Side-chain changes in a nanobody against SufT

The target is the putative Fe-S cluster assembly protein SufT from Pseudomonadota, possibly a single domain of it: MAYEREVVLTKRDIEARIIPAGTEIVIPADTFVTITQSLGGTFTVSVNGNLARVEAKDADGLGKESTREDFTPPEDGSVNENQIWEALRSVYDPEIPVNVVDLGLIYDCKLVNDSDQGNRVTITMTLTAPGCGMGPVIADDVKRKVEHVPNVDQVEVNLVFDPPWNNDMLSDEAKLQLGLL

The starting nanobody, numbered sequentially along its chain, is: EVQLQASGGGLVQAGGSLRLSCAASGRTSSIRTMAWFRQAPGKEREFVTAIVVYSGRTSYTDSVKGRFTISRDNAKNTVYLEMNSLKPEDTAVYYCATVTGSGVFDLSDPSSYDYWGQGTQVTVSS

The predicted pose of the binder on its target:
Amino acid sequence: MAYEREVVLTKRDIEARIIPAGTEIVIPADTFVTITQSLGGTFTVSVNGNLARVEAKDADGLGKESTREDFTPPEDGSVNENQIWEALRSVYDPEIPVNVVDLGLIYDCKLVNDSDQGNRVTITMTLTAPGCGMGPVIADDVKRKVEHVPNVDQVEVNLVFDPPWNNDMLSDEAKLQLGLL
Amino acid sequence: EVQLQASGGGLVQAGGSLRLSCAASGRTSSIRTMAWFRQAPGKEREFVTAIVVYSGRTSYTDSVKGRFTISRDNAKNTVYLEMNSLKPEDTAVYYCATVTGSGVFDLSDPSSYDYWGQGTQVTVSS
């Protein structure tokens, strides 16, 4: 699968995270970057020989429109689990242009709504390959997206490799998109 | 050119609190990020926390999350570090630092920071 490649000049200071280390950086205004992936409202850019992830809130700094999800908060202060799954569908593998839900990477989502102790979400997930250095990046993307769901107070993401992922875990939509049907 | 003055250090018992401040003067409009680093005796200078000026976003090293809070008073060009639940391991000289340069920079890397204050000593007794 070929990624669209576009060179842009940053319009303002933008925040990013180095892939795969997760190192937090700032890319100042007037810096050339190459966009290598633009899926799910986030961007992967190449800058100074590094790949970095740029969040939707900084899309205008790349000269792009933000595609943030607009969730309606539940009035009782609880977390809507459907909104968690919508947020998870906006997380893409940096190397495979399919979201983590359709890839079958999300093994479990536990939600505890608690007005006294805070609303907590625990995501159990895997990777398509256990030795891939992208694991921390994908897990961090999951955590960040779920943290923005209304009324979520805490997010824990657990990477597991048992059971091992396999192609049968892909959704039919993902198989079609990847040419496996 | 930017000048930084850190203050607020002192001796405190474990579990106590301190508030550090760092006042910036000079070409303060060029500041992109303000940060606190610390250096314990015999150790290298390590990142504690930073605040990105344009967004107000904060970053913390893992060992201080939930205990330390950075904030900035834009009108006075001053950052504060509120330190709670202090531990003897927090004993160090605390330095404020800024980034003003135009290159891509790592928030946690001391070599990214152009200007440094002289530091303020924090000592946490057990």

All structures and binding effects described here are computed, not measured.

The first mutant changes phenylalanine 105 to isoleucine in the binder's CDR3, and here's what that does: it lowers predicted affinity. Phe105 lies against the target's Val26, and their backbones share a hydrogen bond. With isoleucine, no reliable bound arrangement emerges. Both side chains are hydrophobic, so the loss may come from replacing a flat ring with a shorter, branched shape.

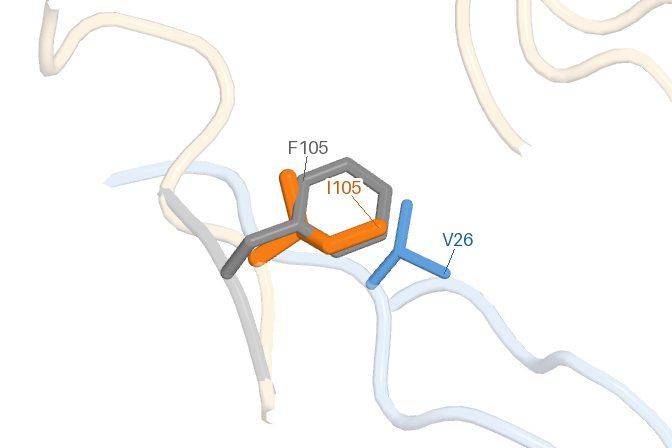
Phenylalanine 105 to isoleucine beside Val26, with the old side chain in gray, the new one in orange and the target in blue. Throughout, dashed lines are the polar contacts of just the one model drawn; the text counts only contacts that most of the models share.

Change valine 99 to threonine, also in CDR3, and what you get is a predicted decline in binding. Val99 has no lasting contact with the target, yet the mutant's placement becomes uncertain. Contacts do not explain this, though the valine may support the loop from within.

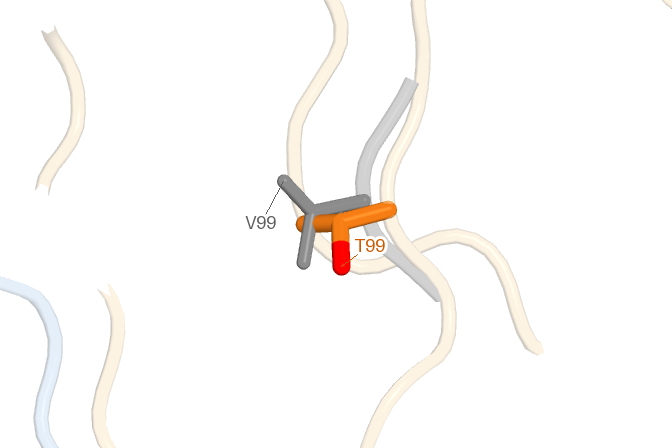
Valine 99 to threonine, with no target residue near enough to draw.

For arginine 57 to lysine in CDR2, the predicted effect on binding is about nil. The binder's Arg57 rests on the target's Glu15 and forms salt bridges with Glu15 and Glu24, while sitting near the like-charged target Lys57. The new lysine keeps only the packing on Glu15. Losing the attractions may be offset by escaping the repulsion. Arginine stays.

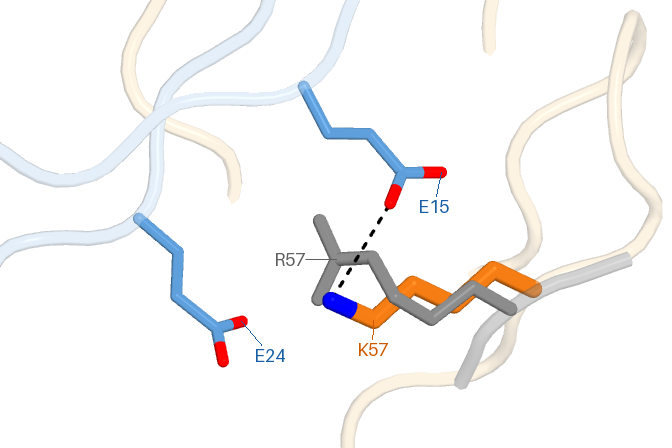
Arginine 57 to lysine, with the target's Glu15 and Glu24.

Carrying valine 104 to tyrosine in CDR3, the binder is predicted to bind far worse than the best design so far. Val104 nestles against Ile25 and Ile27 on a target strand, whereas the mutant finds no convincing way to dock. This hydrophobic patch probably lacks room for a large ring.

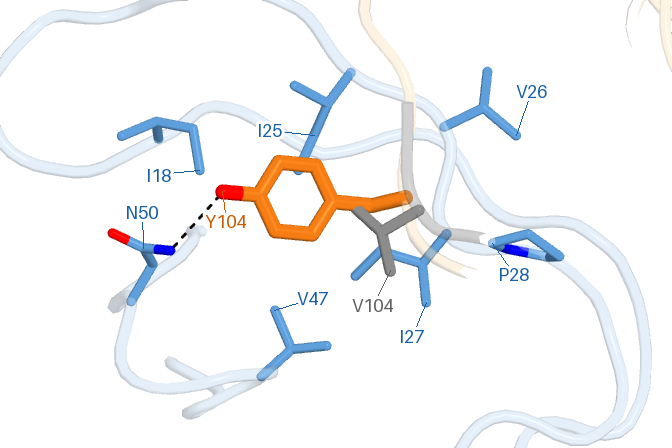
Valine 104 to tyrosine, among target residues including Ile25, Ile27 and Val47.

Here's what tyrosine 54 to phenylalanine does in CDR2: it raises predicted affinity. Tyr54 leans on the target's Arg12. Without the hydroxyl, the ring lies along Asp13, Ile14 and Glu15 instead, and the binder's Val52 gains contact with the target's Val26. A less polar ring plausibly settles closer to the surface. This mutant becomes the best design so far.

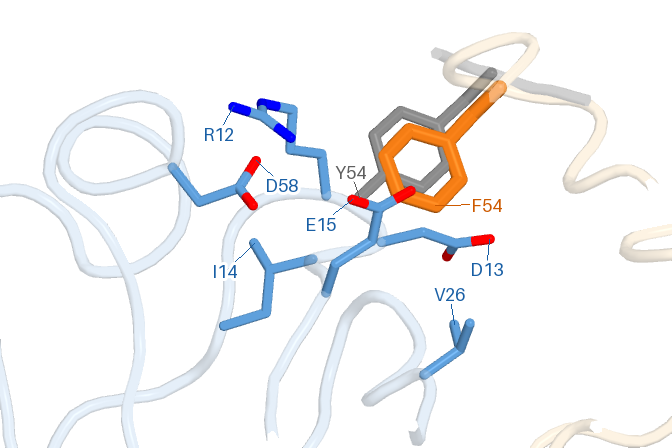
Tyrosine 54 to phenylalanine, with target residues including Arg12, Asp13, Ile14 and Glu15.

Introduce phenylalanine 105 to arginine and you get a steep decline in predicted binding. Where the phenylalanine covered the target's Val26 and bonded to its backbone, the mutant yields no dependable complex. A flexible, charged side chain is probably a poor cover for a hydrophobic valine.

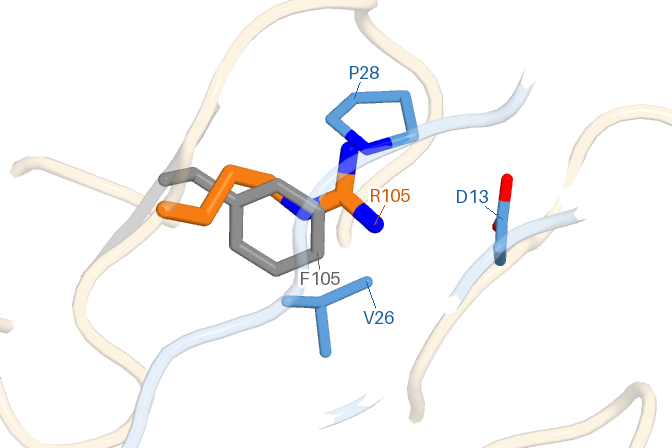
Phenylalanine 105 to arginine, with the target's Asp13, Val26 and Pro28.

With serine 59 to asparagine in CDR2, the computed change in binding is a decrease. Either residue hydrogen-bonds to the target's Glu24, so the contacts offer no clear cause. The larger amide may simply fit the space less comfortably than a small hydroxyl.

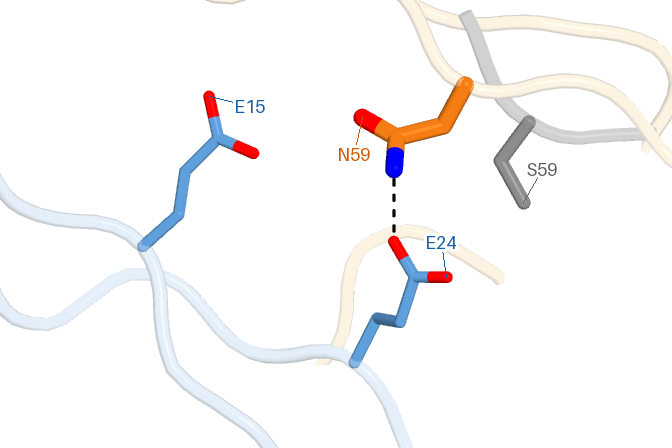
Serine 59 to asparagine, with the target's Glu15 and Glu24.

Carrying phenylalanine 105 to tyrosine, the binder is expected to bind far better than the best design so far. The backbone hydrogen bond and the packing on the target's Val26 both persist, and the hydroxyl gains no identifiable partner, so contacts leave the gain unexplained. Perhaps tyrosine preserves the ring's fit while offering a polar tip to water. Tyr105 is carried forward alongside Phe54.

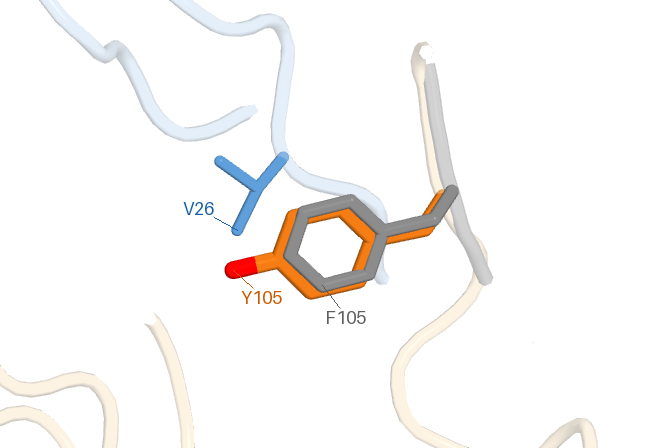
Phenylalanine 105 to tyrosine, beside the target's Val26.

Here's what leucine 107 to isoleucine does in CDR3: it leaves predicted affinity about unchanged. In the current design, Leu107 touches the target's Glu24 and shares a backbone hydrogen bond with it. Isoleucine does the same, consistent with a bond that belongs to the main chain. Leucine is retained.

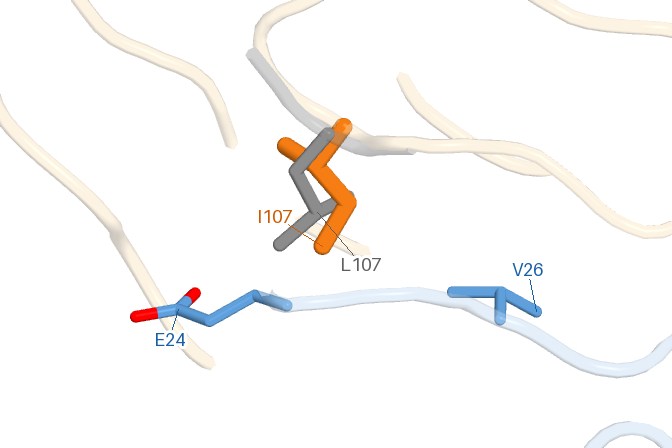
Leucine 107 to isoleucine, with the target's Glu24 and Val26.

Change phenylalanine 54 to leucine and the result is a large drop in modelled binding. The ring spanned the target's Asp13 through Glu15, and without it the binder has no well-defined position on the target. Leucine is hydrophobic too, but it probably cannot supply the same broad, flat face.

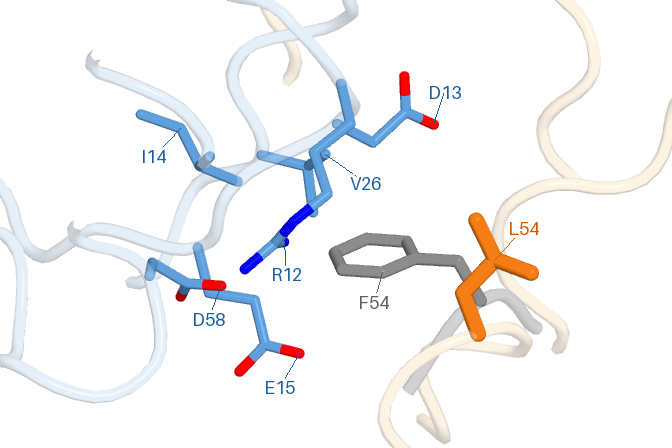
Phenylalanine 54 to leucine, with target residues including Asp13, Ile14 and Glu15.

For serine 55 to asparagine in CDR2, the prediction is no real change in binding. Ser55 hydrogen-bonds to the target's Glu15, and asparagine takes over that role. The amide seems an adequate donor that adds nothing further, and the change is not kept.

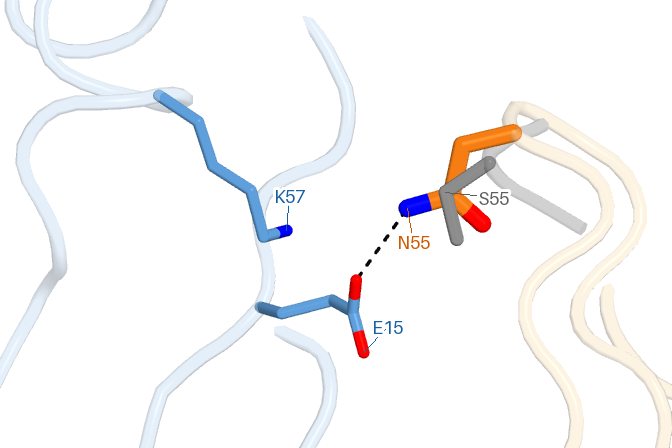
Serine 55 to asparagine, with the target's Glu15 and Lys57.

Carrying phenylalanine 54 to methionine, the binder is predicted to bind much more weakly than the best design so far. Methionine only grazes the target's Asp13, and the binder's Val52 loses touch with Val26. The binder's Arg57 gains packing on the target's Lys57 and a salt bridge to Asp58, and Leu107 reaches Val26, but these apparently do not compensate. Together with leucine, this suggests that position 54 needs an aromatic ring.

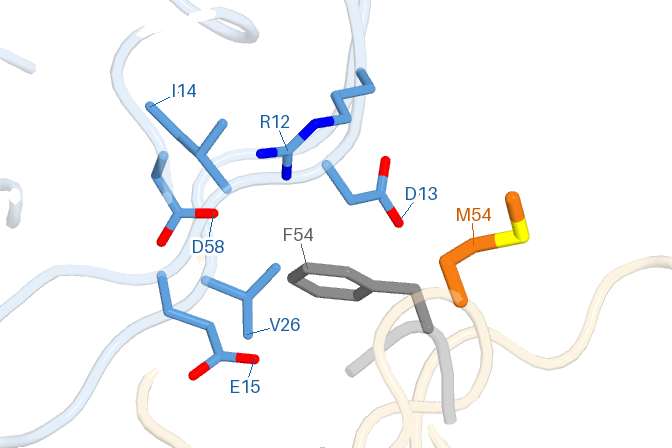
Phenylalanine 54 to methionine, with target residues including Asp13, Val26 and Asp58.

Here's what tyrosine 105 to tryptophan does: it sharply lowers predicted affinity. The backbone bond and packing with the target's Val26 survive, and the binder's Val104 even adds contact with Pro28. The contacts therefore do not account for the loss. The fused rings may be too bulky for a site that suits a single ring.

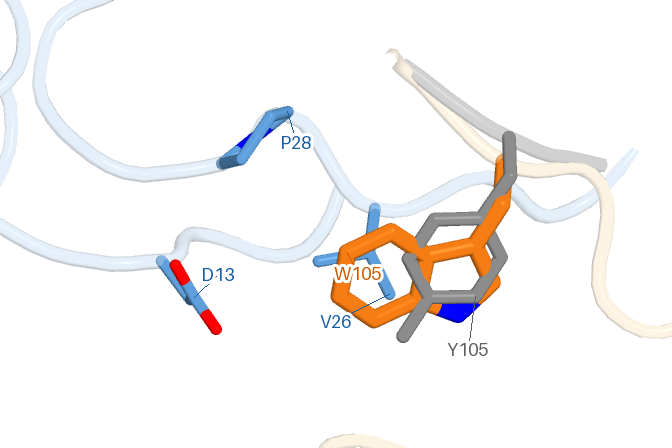
Tyrosine 105 to tryptophan, with the target's Asp13, Val26 and Pro28.

Introduce serine 102 to valine in CDR3 and what you get is weaker computed binding. Both residues merely brush the target's Pro28, so the added hydrophobic surface buys no real packing. The cause is unclear, although a branched side chain might constrain the loop unfavorably.

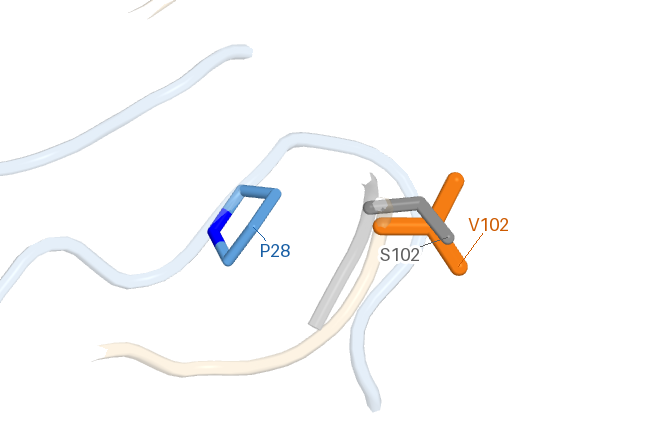
Serine 102 to valine, near the target's Pro28.

With serine 59 to arginine, the predicted direction of binding is down. The hydrogen bond to the target's Glu24 gives way to a salt bridge and packing, while the binder's Leu107 loses its own packing on that glutamate. Opposite charges do not guarantee a gain. As with asparagine, the larger side chain may crowd a spot better suited to serine.

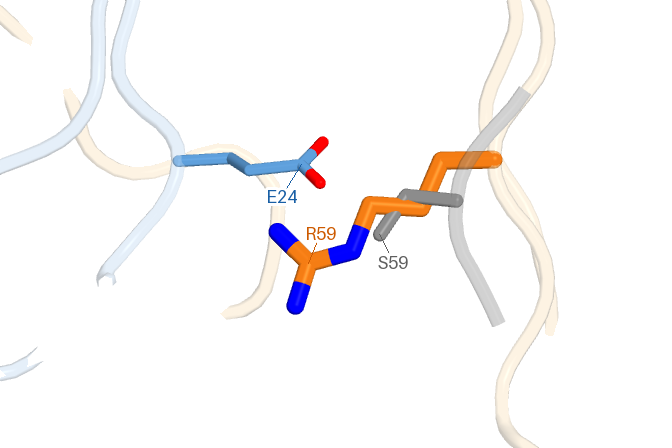
Serine 59 to arginine, beside the target's Glu24.

Carrying serine 55 to threonine, the binder is predicted to bind better than the best design so far. Threonine keeps the hydrogen bond to the target's Glu15 and also packs against it, plausibly through its extra methyl group. The binder shifts as well. Its Phe54 leaves Asp13, Ile14 and Glu15 for Arg12, and its Arg57 now touches the target's Lys57 and nears the like-charged Arg12. The gain may thus reflect both the local fit and the new seating. Thr55 joins Phe54 and Tyr105.

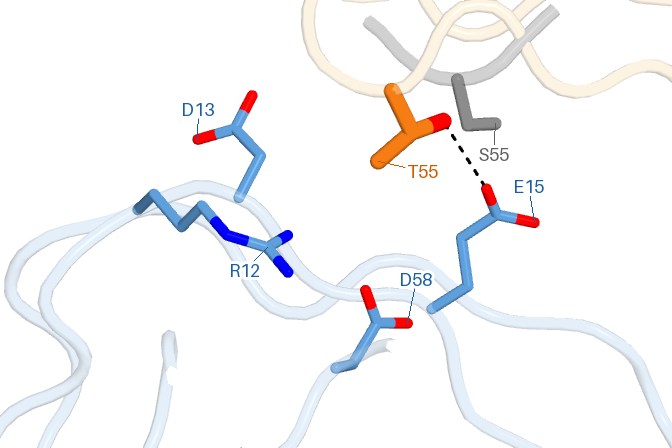
Serine 55 to threonine, with the target's Arg12, Asp13, Glu15 and Asp58.

Here's what valine 104 to threonine does: it reduces predicted affinity. Threonine has nearly the shape of valine and still touches the target's Ile25 and Ile27. However, it puts a hydroxyl against hydrocarbon, which probably costs hydration without supplying a partner. Valine stays.

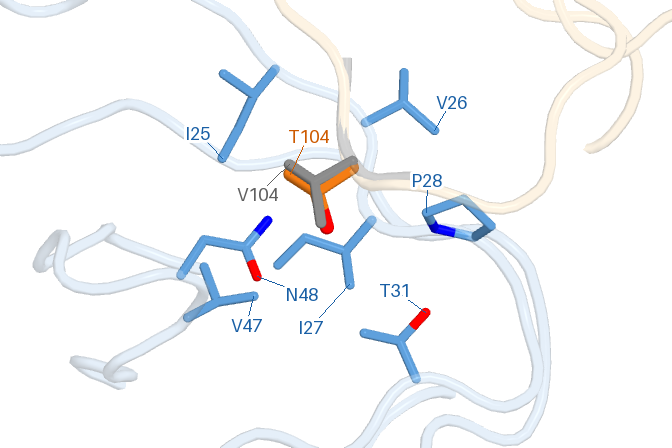
Valine 104 to threonine, among target residues including Ile25, Ile27 and Val47.

Introduce leucine 107 to isoleucine again, now with Thr55 present, and you get no appreciable shift in predicted binding. Leu107 here rests on the target's Val26. With isoleucine the binder moves, and the side chain touches Glu24, Ile25 and Val26 while the backbone bond to Glu24 holds. Wider contact need not mean a better fit, and leucine remains.

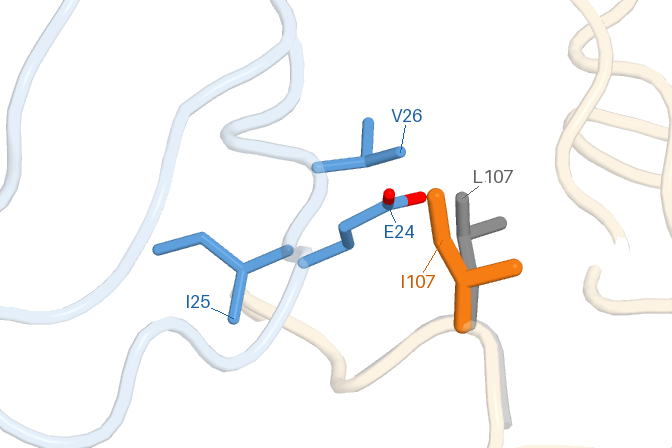
Leucine 107 to isoleucine, with the target's Glu24, Ile25 and Val26.

The best design overall combines tyrosine 54 to phenylalanine, serine 55 to threonine and phenylalanine 105 to tyrosine. It is predicted to bind far better than the starting nanobody, with a confidently modelled interface.

Its sequence is: EVQLQASGGGLVQAGGSLRLSCAASGRTSSIRTMAWFRQAPGKEREFVTAIVVFTGRTSYTDSVKGRFTISRDNAKNTVYLEMNSLKPEDTAVYYCATVTGSGVYDLSDPSSYDYWGQGTQVTVSS

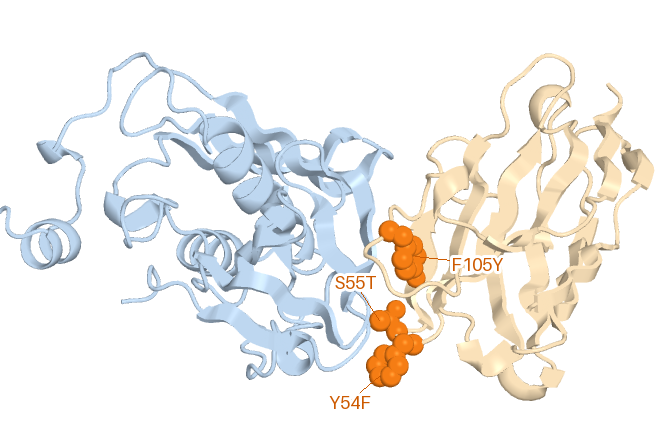
The final complex, with the target in pale blue, the binder in pale orange and the changed side chains as orange spheres.

The predictions favor a binder whose CDR3 runs along the target strand from Thr23 to Ile27, with backbone hydrogen bonds from position 105 to Val26 and from 107 to Glu24. Position 105 does best with tyrosine, followed by phenylalanine. Position 104 suits a small hydrophobic valine against Ile25 and Ile27, and 107 accepts leucine or isoleucine.

In CDR2, they favor phenylalanine at 54 beside the target's Arg12 to Glu15 stretch, threonine at 55 to bond with and pack on Glu15, and a small serine at 59 for Glu24. Arginine and lysine do about equally well at 57 in the starting design. The binder's Arg32, paired with the target's Asp13, and its Val52 and Asp106 also make contact but are untested.

The changes to avoid, on these predictions, are non-aromatic residues at 54 or 105, tryptophan at 105, bulk or polarity at 104 and larger side chains at 59. Val99 and Ser102 are also best left in place, even though they have little or no contact with the target.